Scientist: The target is the heme-degrading monooxygenase HmoA from Thermoactinomycetaceae.

Target sequence: MYQVNNRIRVDSRDHMGELVERFRQAPERMKKVPGFVSFRLLQAEDGTHLVAETVFESKEDFIRWTESEHFAQAHGERKEQQTRNPATEGFEVLIP

Starting minibinder sequence: SSEEERRRALIEARVVINQAIMTMDDKEEKAFMGAVREAVEKGMSERETIAAVKRAAPELSKSELEDIWDAVRVFQEARRQ

Co-folded model of the target and the binder:
């Protein structure tokens, strides 16, 4: 299993509330995505951002998801990636 | 290397776009993706891109629109190479 965390900036309390409501349907909408396992939305304790946790059956399923919804498809395979202060981080899940 | 940095930027840009789509119904998704594709293909400016995307998805906040523009810029740069 492969987990992707994506940080989402929050501009205000109202913005956060709108984001939560807009993301409420994400688990249902994502069921059609091959390899989708689960979605969670987390709030940082300091209130500055949210984290969207999206879990896929494999890293290949995540990569396929990023490629199926974009016009920039066919840019070869990913070899390795170095994440540094990222909006997006990927994790292999060792204990589900 | 700059090649690996460009690949990472593309993945992050794609996640930004797909994450926005997670919050949209089919009609809004179509309009949003149309605006994004147009902005990339025509090399639209930041101001033009934000205006077009805002028309397609009026609920997007300022910070969300800024993130969308950053993604569009990455795609525009990738096309020039």
């Amino acid at each position: 299993m492969y987990q992707v965390n994506n940080r989402i900036r929050v501009d205000s309390r109202d913005h956060m509330g709108e984001l939560v409501e807009r993301f409420r349907q994400a688990p249902e909408r994502m069921k059609k995505v091959p390899g989708f396992v689960s979605f969670r939305l987390l709030q940082a304790e300091d209130g500055t951002h949210l984290v969207a946790e999206t879990v896929f059956e494999s890293k290949e399923d995540f990569i396929r998801w990023t490629e199926s919804e974009h016009f920039a498809q066919a840019h070869g395979e990913r070899k390795e990636q170095q994440t540094r202060n990222p909006a997006t981080e990927g994790f292999e899940v060792l204990i589900p | 290397s700059s090649e690996e940095e460009r690949r990472r930027a593309l993945i992050e840009a794609r996640v930004v776009i797909n994450q926005a789509i997670m919050t949209m119904d089919d009609k809004e998704e179509k309009a949003f993706m149309g605006a994004v594709r147009e902005a990339v293909e025509k090399g639209m400016s930041e101001r033009e891109t934000i205006a077009a995307v805002k028309r397609a998805a009026p609920e997007l906040s300022k910070s969300e629109l800024e993130d969308i523009w950053d993604a569009v810029r990455v795609f525009q740069e990738a096309r020039r190479q």

All structures and binding outcomes here are computed predictions, not experimental measurements.

What does p.Ala13Met + p.Glu29Leu do to the binder?

Colleague: Predicted affinity decreases sharply. Ala13, in helix 1, has no steady target contact, while Glu29, in helix 2, forms a salt bridge with target Arg29. Leucine cannot pair with that charge, but the variant has no reliable placement, and neither mutation can be blamed alone.

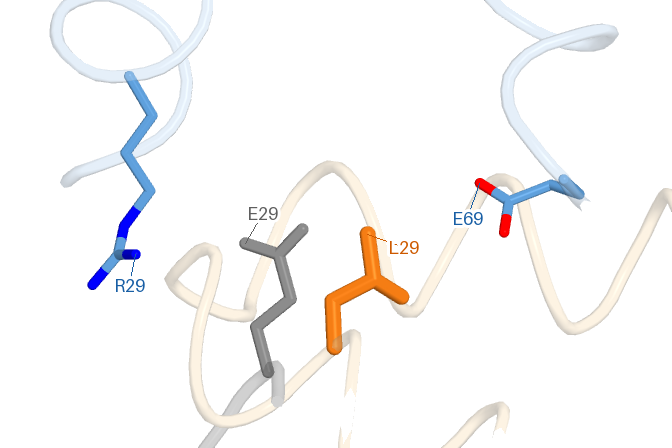
Binder p.Glu29Leu beside target Arg29 and Glu69, with the old side chain gray, the new one orange and target residues blue. Throughout, dashed lines are the polar contacts of just the one model drawn; the text goes by what most predictions agree on, which may be fewer bonds.

Scientist: Back on the starting design, what about p.Asp26Tyr + p.Leu60Asp?

Colleague: The pair is predicted to be severely damaging. It removes helix 2's Asp26, another salt-bridge partner of target Arg29, and puts a charge on a loop position that grazes target Arg22. With no dependable binding geometry, the cause stays unclear.

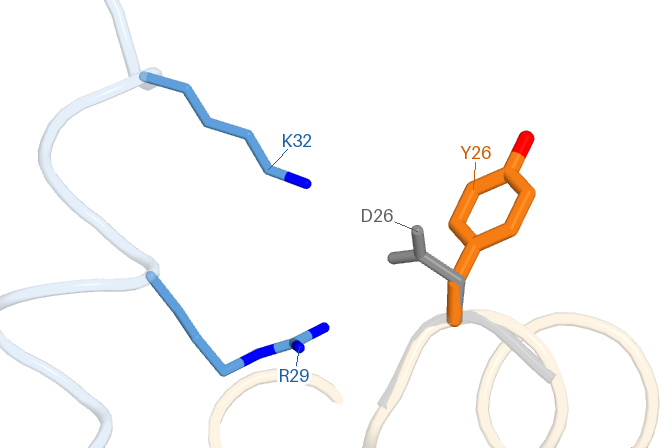
Binder p.Asp26Tyr, overlaid on the earlier design's pose, with target Arg29 and Lys32.

Scientist: And p.Ile11Phe + p.Asp25Glu?

Colleague: The predicted effect is negative. Ile11, in helix 1, rests against target Phe62 and Ile63; phenylalanine keeps Phe62 but trades Ile63 for Thr88, perhaps fitting less well. Loop position 25 only brushes target Arg29 either way, and binder Glu29 loses its salt bridge.

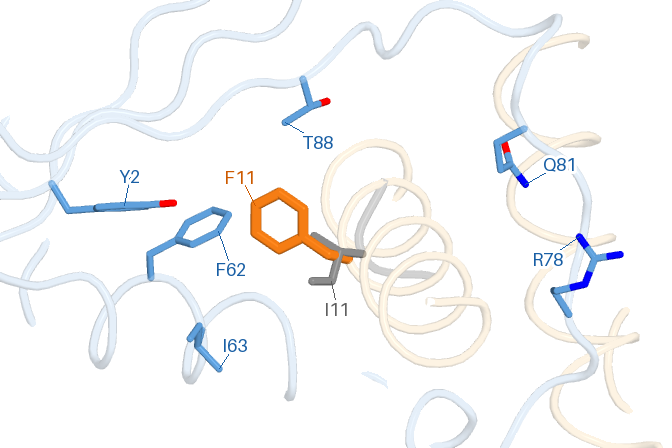
Binder p.Ile11Phe near target Phe62, Ile63 and Thr88.

Scientist: How does p.Val15Asn + p.Asp67Leu fare?

Colleague: It is predicted to destabilize the complex greatly. Val15, in helix 1, nestles against target Asn6, Phe62 and Thr88, and Asp67, in helix 4, forms a salt bridge with target Arg9. The variant cannot be placed confidently; lost hydrophobic packing, lost charge pairing or both may be responsible.

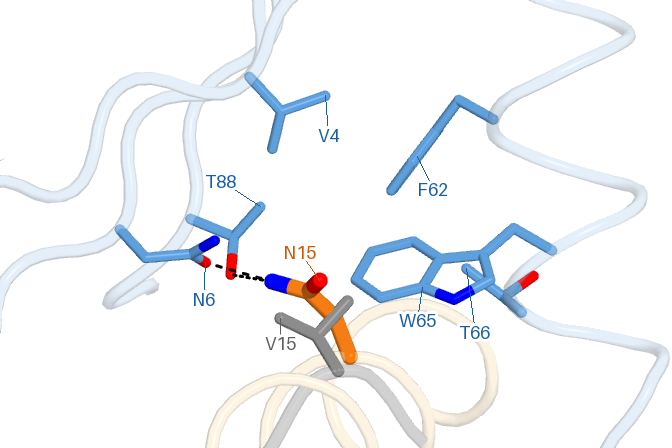
Binder p.Val15Asn among target Asn6, Phe62 and Thr88.

Scientist: What about p.Asp26Gln alone?

Colleague: It is predicted to be tolerated, without gain, so the start remains the working design. Gln26 makes no lasting contact, and target Arg29 loses both salt bridges. It gains a hydrogen bond to the backbone of binder Thr23, which may compensate.

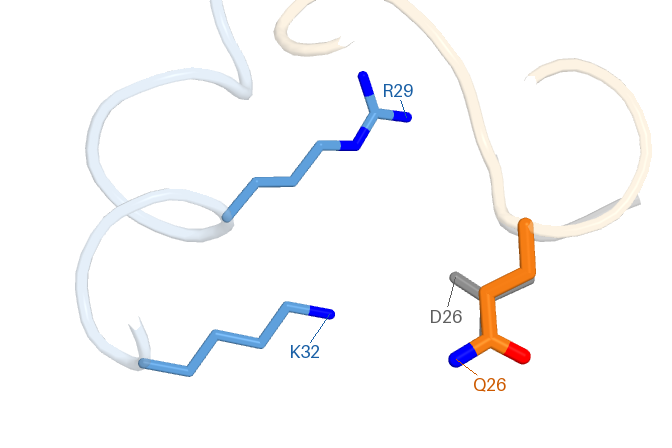
Binder p.Asp26Gln with target Arg29 and Lys32.

Scientist: What happens with p.Arg14Asn + p.Phe75Lys?

Colleague: Predicted affinity is essentially unchanged. Asn14, in helix 1, keeps arginine's contact with target Thr66 and adds a hydrogen bond to its backbone. Lys75, in helix 4, lies against target Phe71 as phenylalanine does, while binder Glu29 loses its salt bridge. The pair is not retained.

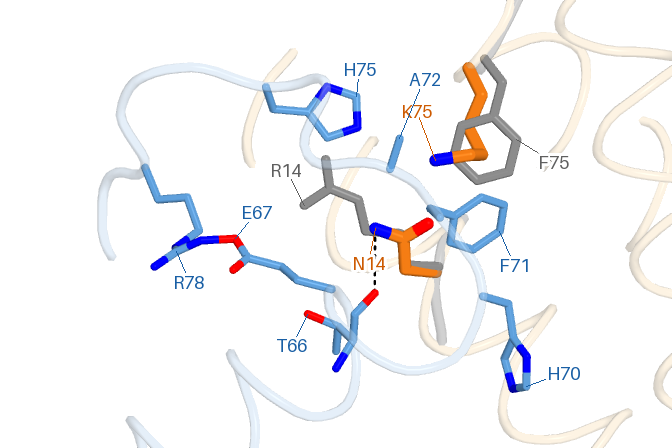
Binder p.Arg14Asn + p.Phe75Lys around target Thr66 and Phe71.

Scientist: And the trial of p.Thr23Ile?

Colleague: That is predicted to be damaging. Thr23, at the end of helix 1, sits against target Arg22 and Phe23. The variant has no trustworthy pose, so it is only an inference that the site prefers something smaller or more polar.

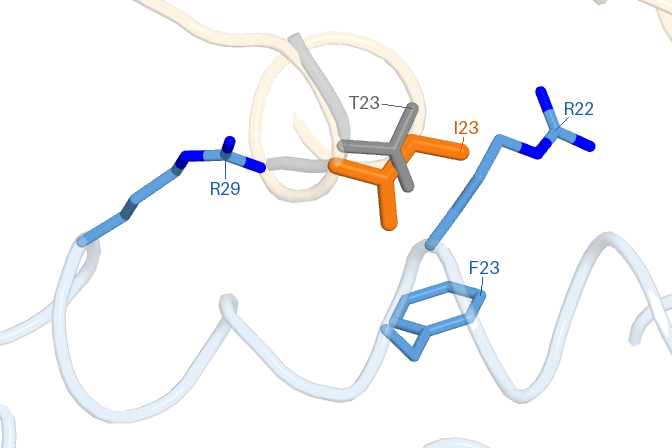
Binder p.Thr23Ile beside target Arg22, Phe23 and Arg29.

Scientist: What does p.Ile11His + p.Met22Leu do?

Colleague: Predicted affinity decreases. Met22, in helix 1, reaches target Phe23, Ala26, Met30, Phe39 and Trp65, whereas the shorter, branched leucine keeps only Phe23 and Met30. His11 loses target Ile63 and scarcely meets Phe62, and binder Gln19 comes off target Phe23. Thinner hydrophobic packing at either mutated site could explain it.

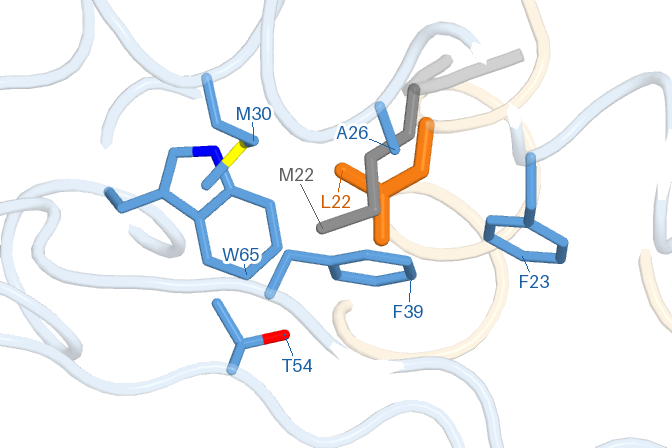
Binder p.Met22Leu among target Phe23, Ala26, Met30, Phe39 and Trp65.

Scientist: How about p.Val15Trp?

Colleague: It is predicted to destabilize the complex. Tryptophan keeps valine's partners and adds target Val4 and Trp65, but binder Asn18 loses its hydrogen bond to the Trp65 backbone, and binder Glu29 its salt bridge. The bulky ring may gain contacts by displacing its neighbours.

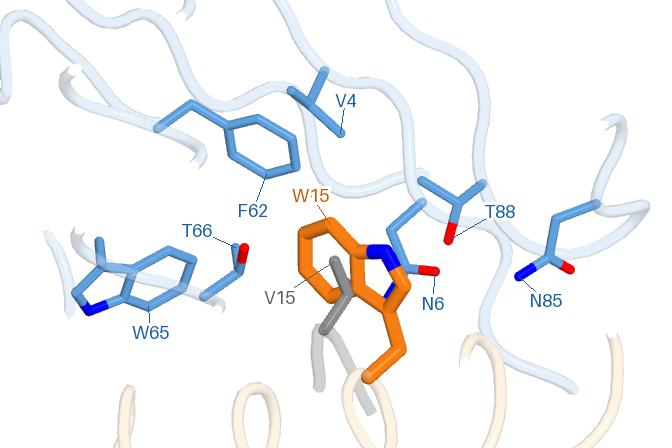
Binder p.Val15Trp with target Val4, Asn6, Phe62, Trp65 and Thr88.

Scientist: And p.Glu12Asp?

Colleague: The predicted effect is neutral, and the working design stays. Glu12, in helix 1, skims target Pro86 and Thr88. The shorter aspartate hydrogen-bonds to Thr88, but binder Val15 loses contact with that residue, possibly cancelling the gain.

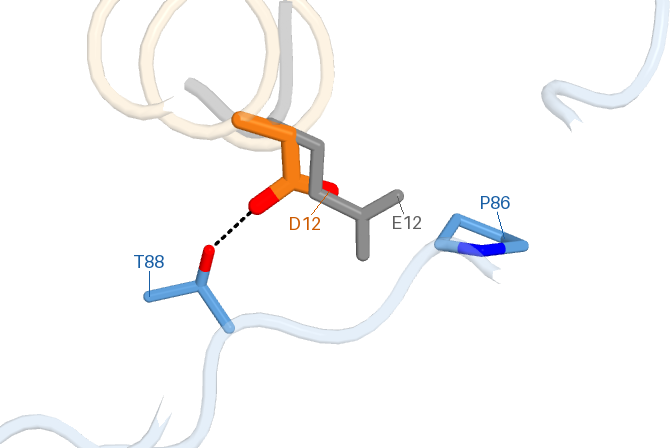
Binder p.Glu12Asp near target Pro86 and Thr88.

Scientist: What comes of p.Arg8His + p.Ser63Arg?

Colleague: Together they are predicted to be damaging. Ser63, in helix 4, hydrogen-bonds to target Asp11 through both backbone and side chain. Arginine substitutes a salt bridge and touches target His15, but approaches the like-charged target Arg9. Binder Ser61 loses its hydrogen bonds to Asp11 and His15, and binder Glu29 its salt bridge. In helix 1, His8 reaches target Gln82 where Arg8 has no steady partner, apparently too little to compensate.

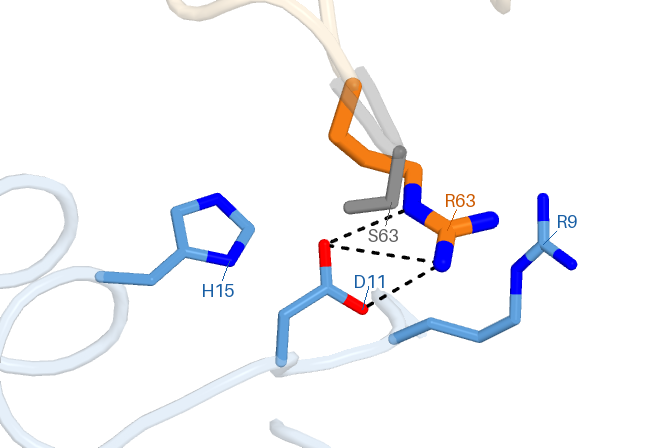
Binder p.Ser63Arg with target Arg9, Asp11 and His15.

Scientist: How does p.Arg14Asn + p.Glu59Met fare?

Colleague: Predicted affinity increases, and this becomes the working design. Asn14 again adds a hydrogen bond to the backbone of target Thr66. Loop residue Met59 keeps glutamate's packing against target Arg22 and adds a hydrogen bond to it through its own backbone. Binder Glu29 loses its salt bridge, which therefore seems dispensable. Neither mutation appears alone, so credit belongs to the pair.

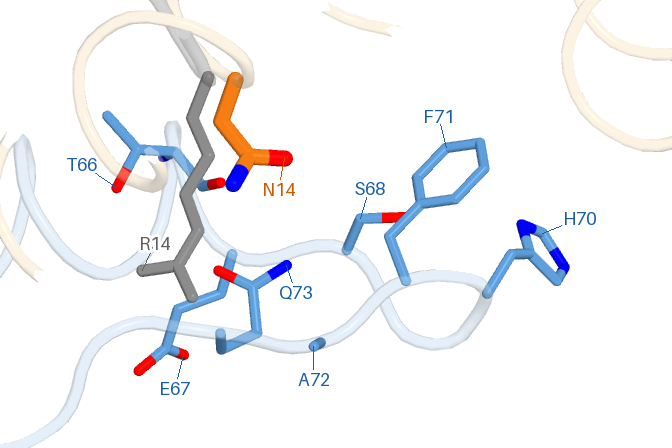
Binder p.Arg14Asn near target Thr66, Ser68 and Phe71.

Scientist: On that background, what about p.Glu12Trp?

Colleague: It is predicted to be tolerated, but brings no benefit and is not kept. Glutamate grazes target Pro86, Ala87 and Thr88; tryptophan just as faintly meets Asn85 and Thr88. The position looks peripheral.

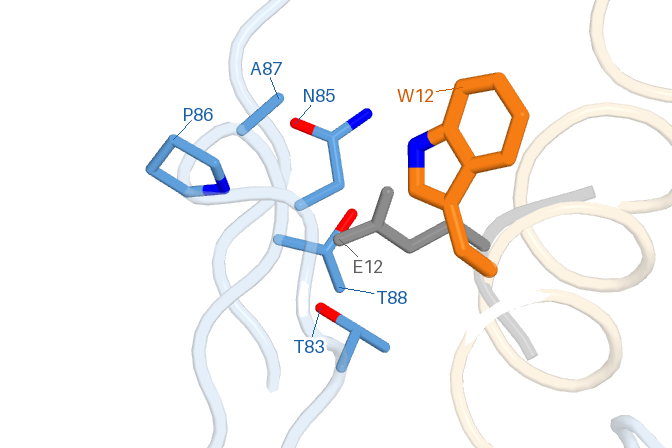
Binder p.Glu12Trp beside target Asn85, Pro86, Ala87 and Thr88.

Scientist: And p.Asn18Gln + p.Ser61Gly?

Colleague: The pair is predicted to be advantageous and joins the working design. Gln18, in helix 1, preserves the packing and hydrogen bond with target Trp65 and, being longer, also bonds to target Ser68. Loop residue Gly61 gives up serine's hydrogen bond to target His15, only brushing it and Asp11. Target Glu69 gains packing from binder Met33 and a salt bridge with binder Arg37, though the like-charged binder Glu29 comes close. The mutations' contributions cannot be separated.

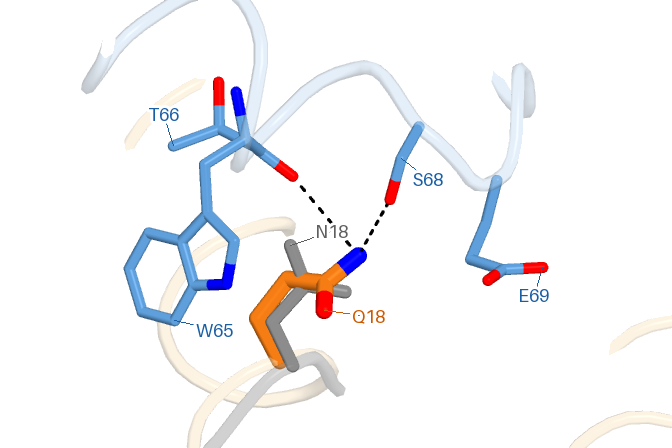
Binder p.Asn18Gln with target Trp65, Ser68 and Glu69.

Scientist: What does p.Glu12Asn + p.Phe75Lys do?

Colleague: Here the predicted effect is negative. Position 12 stays in marginal contact with target Thr88. Lys75 still meets target Phe71, but binder Arg37 no longer does, although binder Glu29 escapes its charge conflict. Weaker packing around Phe71 is plausible, yet Lys75 is tolerated in its earlier pairing, so the cause is uncertain.

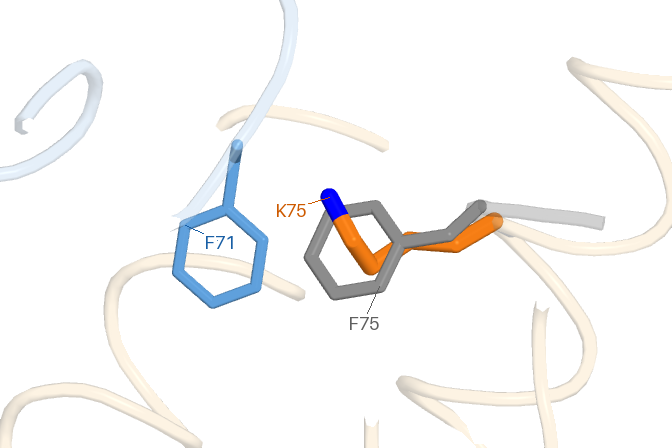
Binder p.Phe75Lys against target Phe71.

Scientist: How about p.Gln19Thr?

Colleague: It is predicted to stabilize the complex and is carried forward. Thr19, in helix 1, keeps glutamine's hydrogen bond to target Asn6 and contact with Phe23, but stops packing against Asn6 and Ile8. The contacts alone don't explain the gain; a shorter side chain may cost less flexibility on binding.

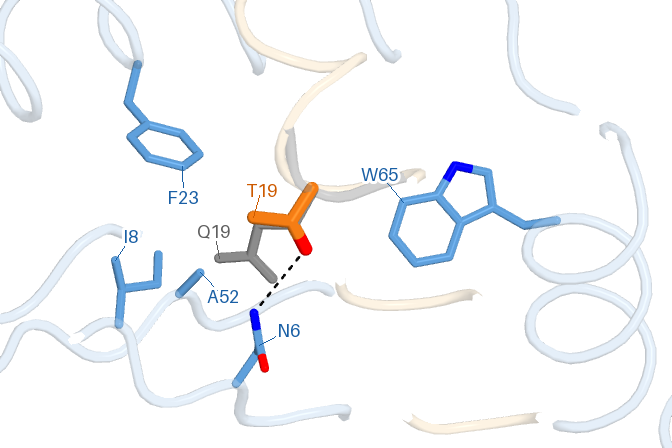
Binder p.Gln19Thr among target Asn6, Ile8 and Phe23.

Scientist: Which design comes out best overall?

Colleague: The one carrying p.Arg14Asn + p.Asn18Gln + p.Gln19Thr + p.Glu59Met + p.Ser61Gly. Its predicted binding is far better than the start's, with a confidently modelled interface.

Final sequence: SSEEERRRALIEANVVIQTAIMTMDDKEEKAFMGAVREAVEKGMSERETIAAVKRAAPMLGKSELEDIWDAVRVFQEARRQ

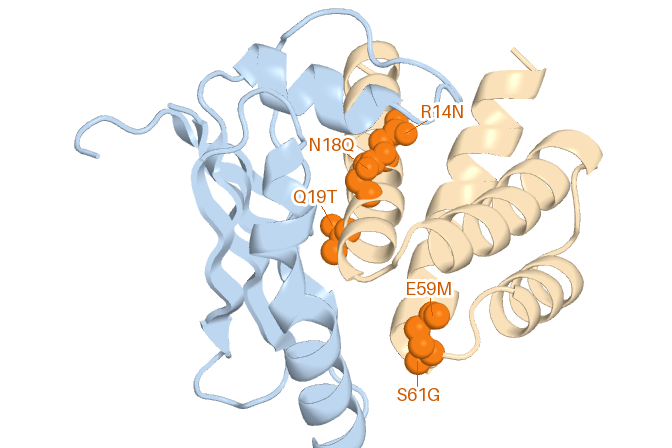
The whole final complex, with the target pale blue, the binder pale orange and side chains differing from the start as orange spheres.

Scientist: So what does this target want from a binder?

Colleague: The predictions favor well-fitted hydrophobic side chains along helix 1: Ile11 and Val15 against target Phe62, and flexible Met22 in the pocket around target Phe23 and Trp65. Between them, they favor polar Thr19 bonding to target Asn6 and Thr23 beside target Arg22. Asn14 at target Thr66, Gln18 at target Ser68, Met59 at target Arg22 and Gly61 are favored within their respective pairs.

Further out, binder Met33, Val36, Arg37, Val40 and Phe75 surround target Phe71. Helix 4 offers small, polar Ser63 to target Asp11, acidic Glu64 to target Arg22, and Glu66 and Asp67 to target Arg9, though none of these is varied alone. Binder position 12 appears permissive, and salt bridges to target Arg29 optional.

The predictions argue against tryptophan at binder position 15 and isoleucine at 23. On the weaker evidence of paired mutations, they also disfavor rings at 11, a polar residue at 15, leucine at 22, arginine at 63 and loss of the acid at 67.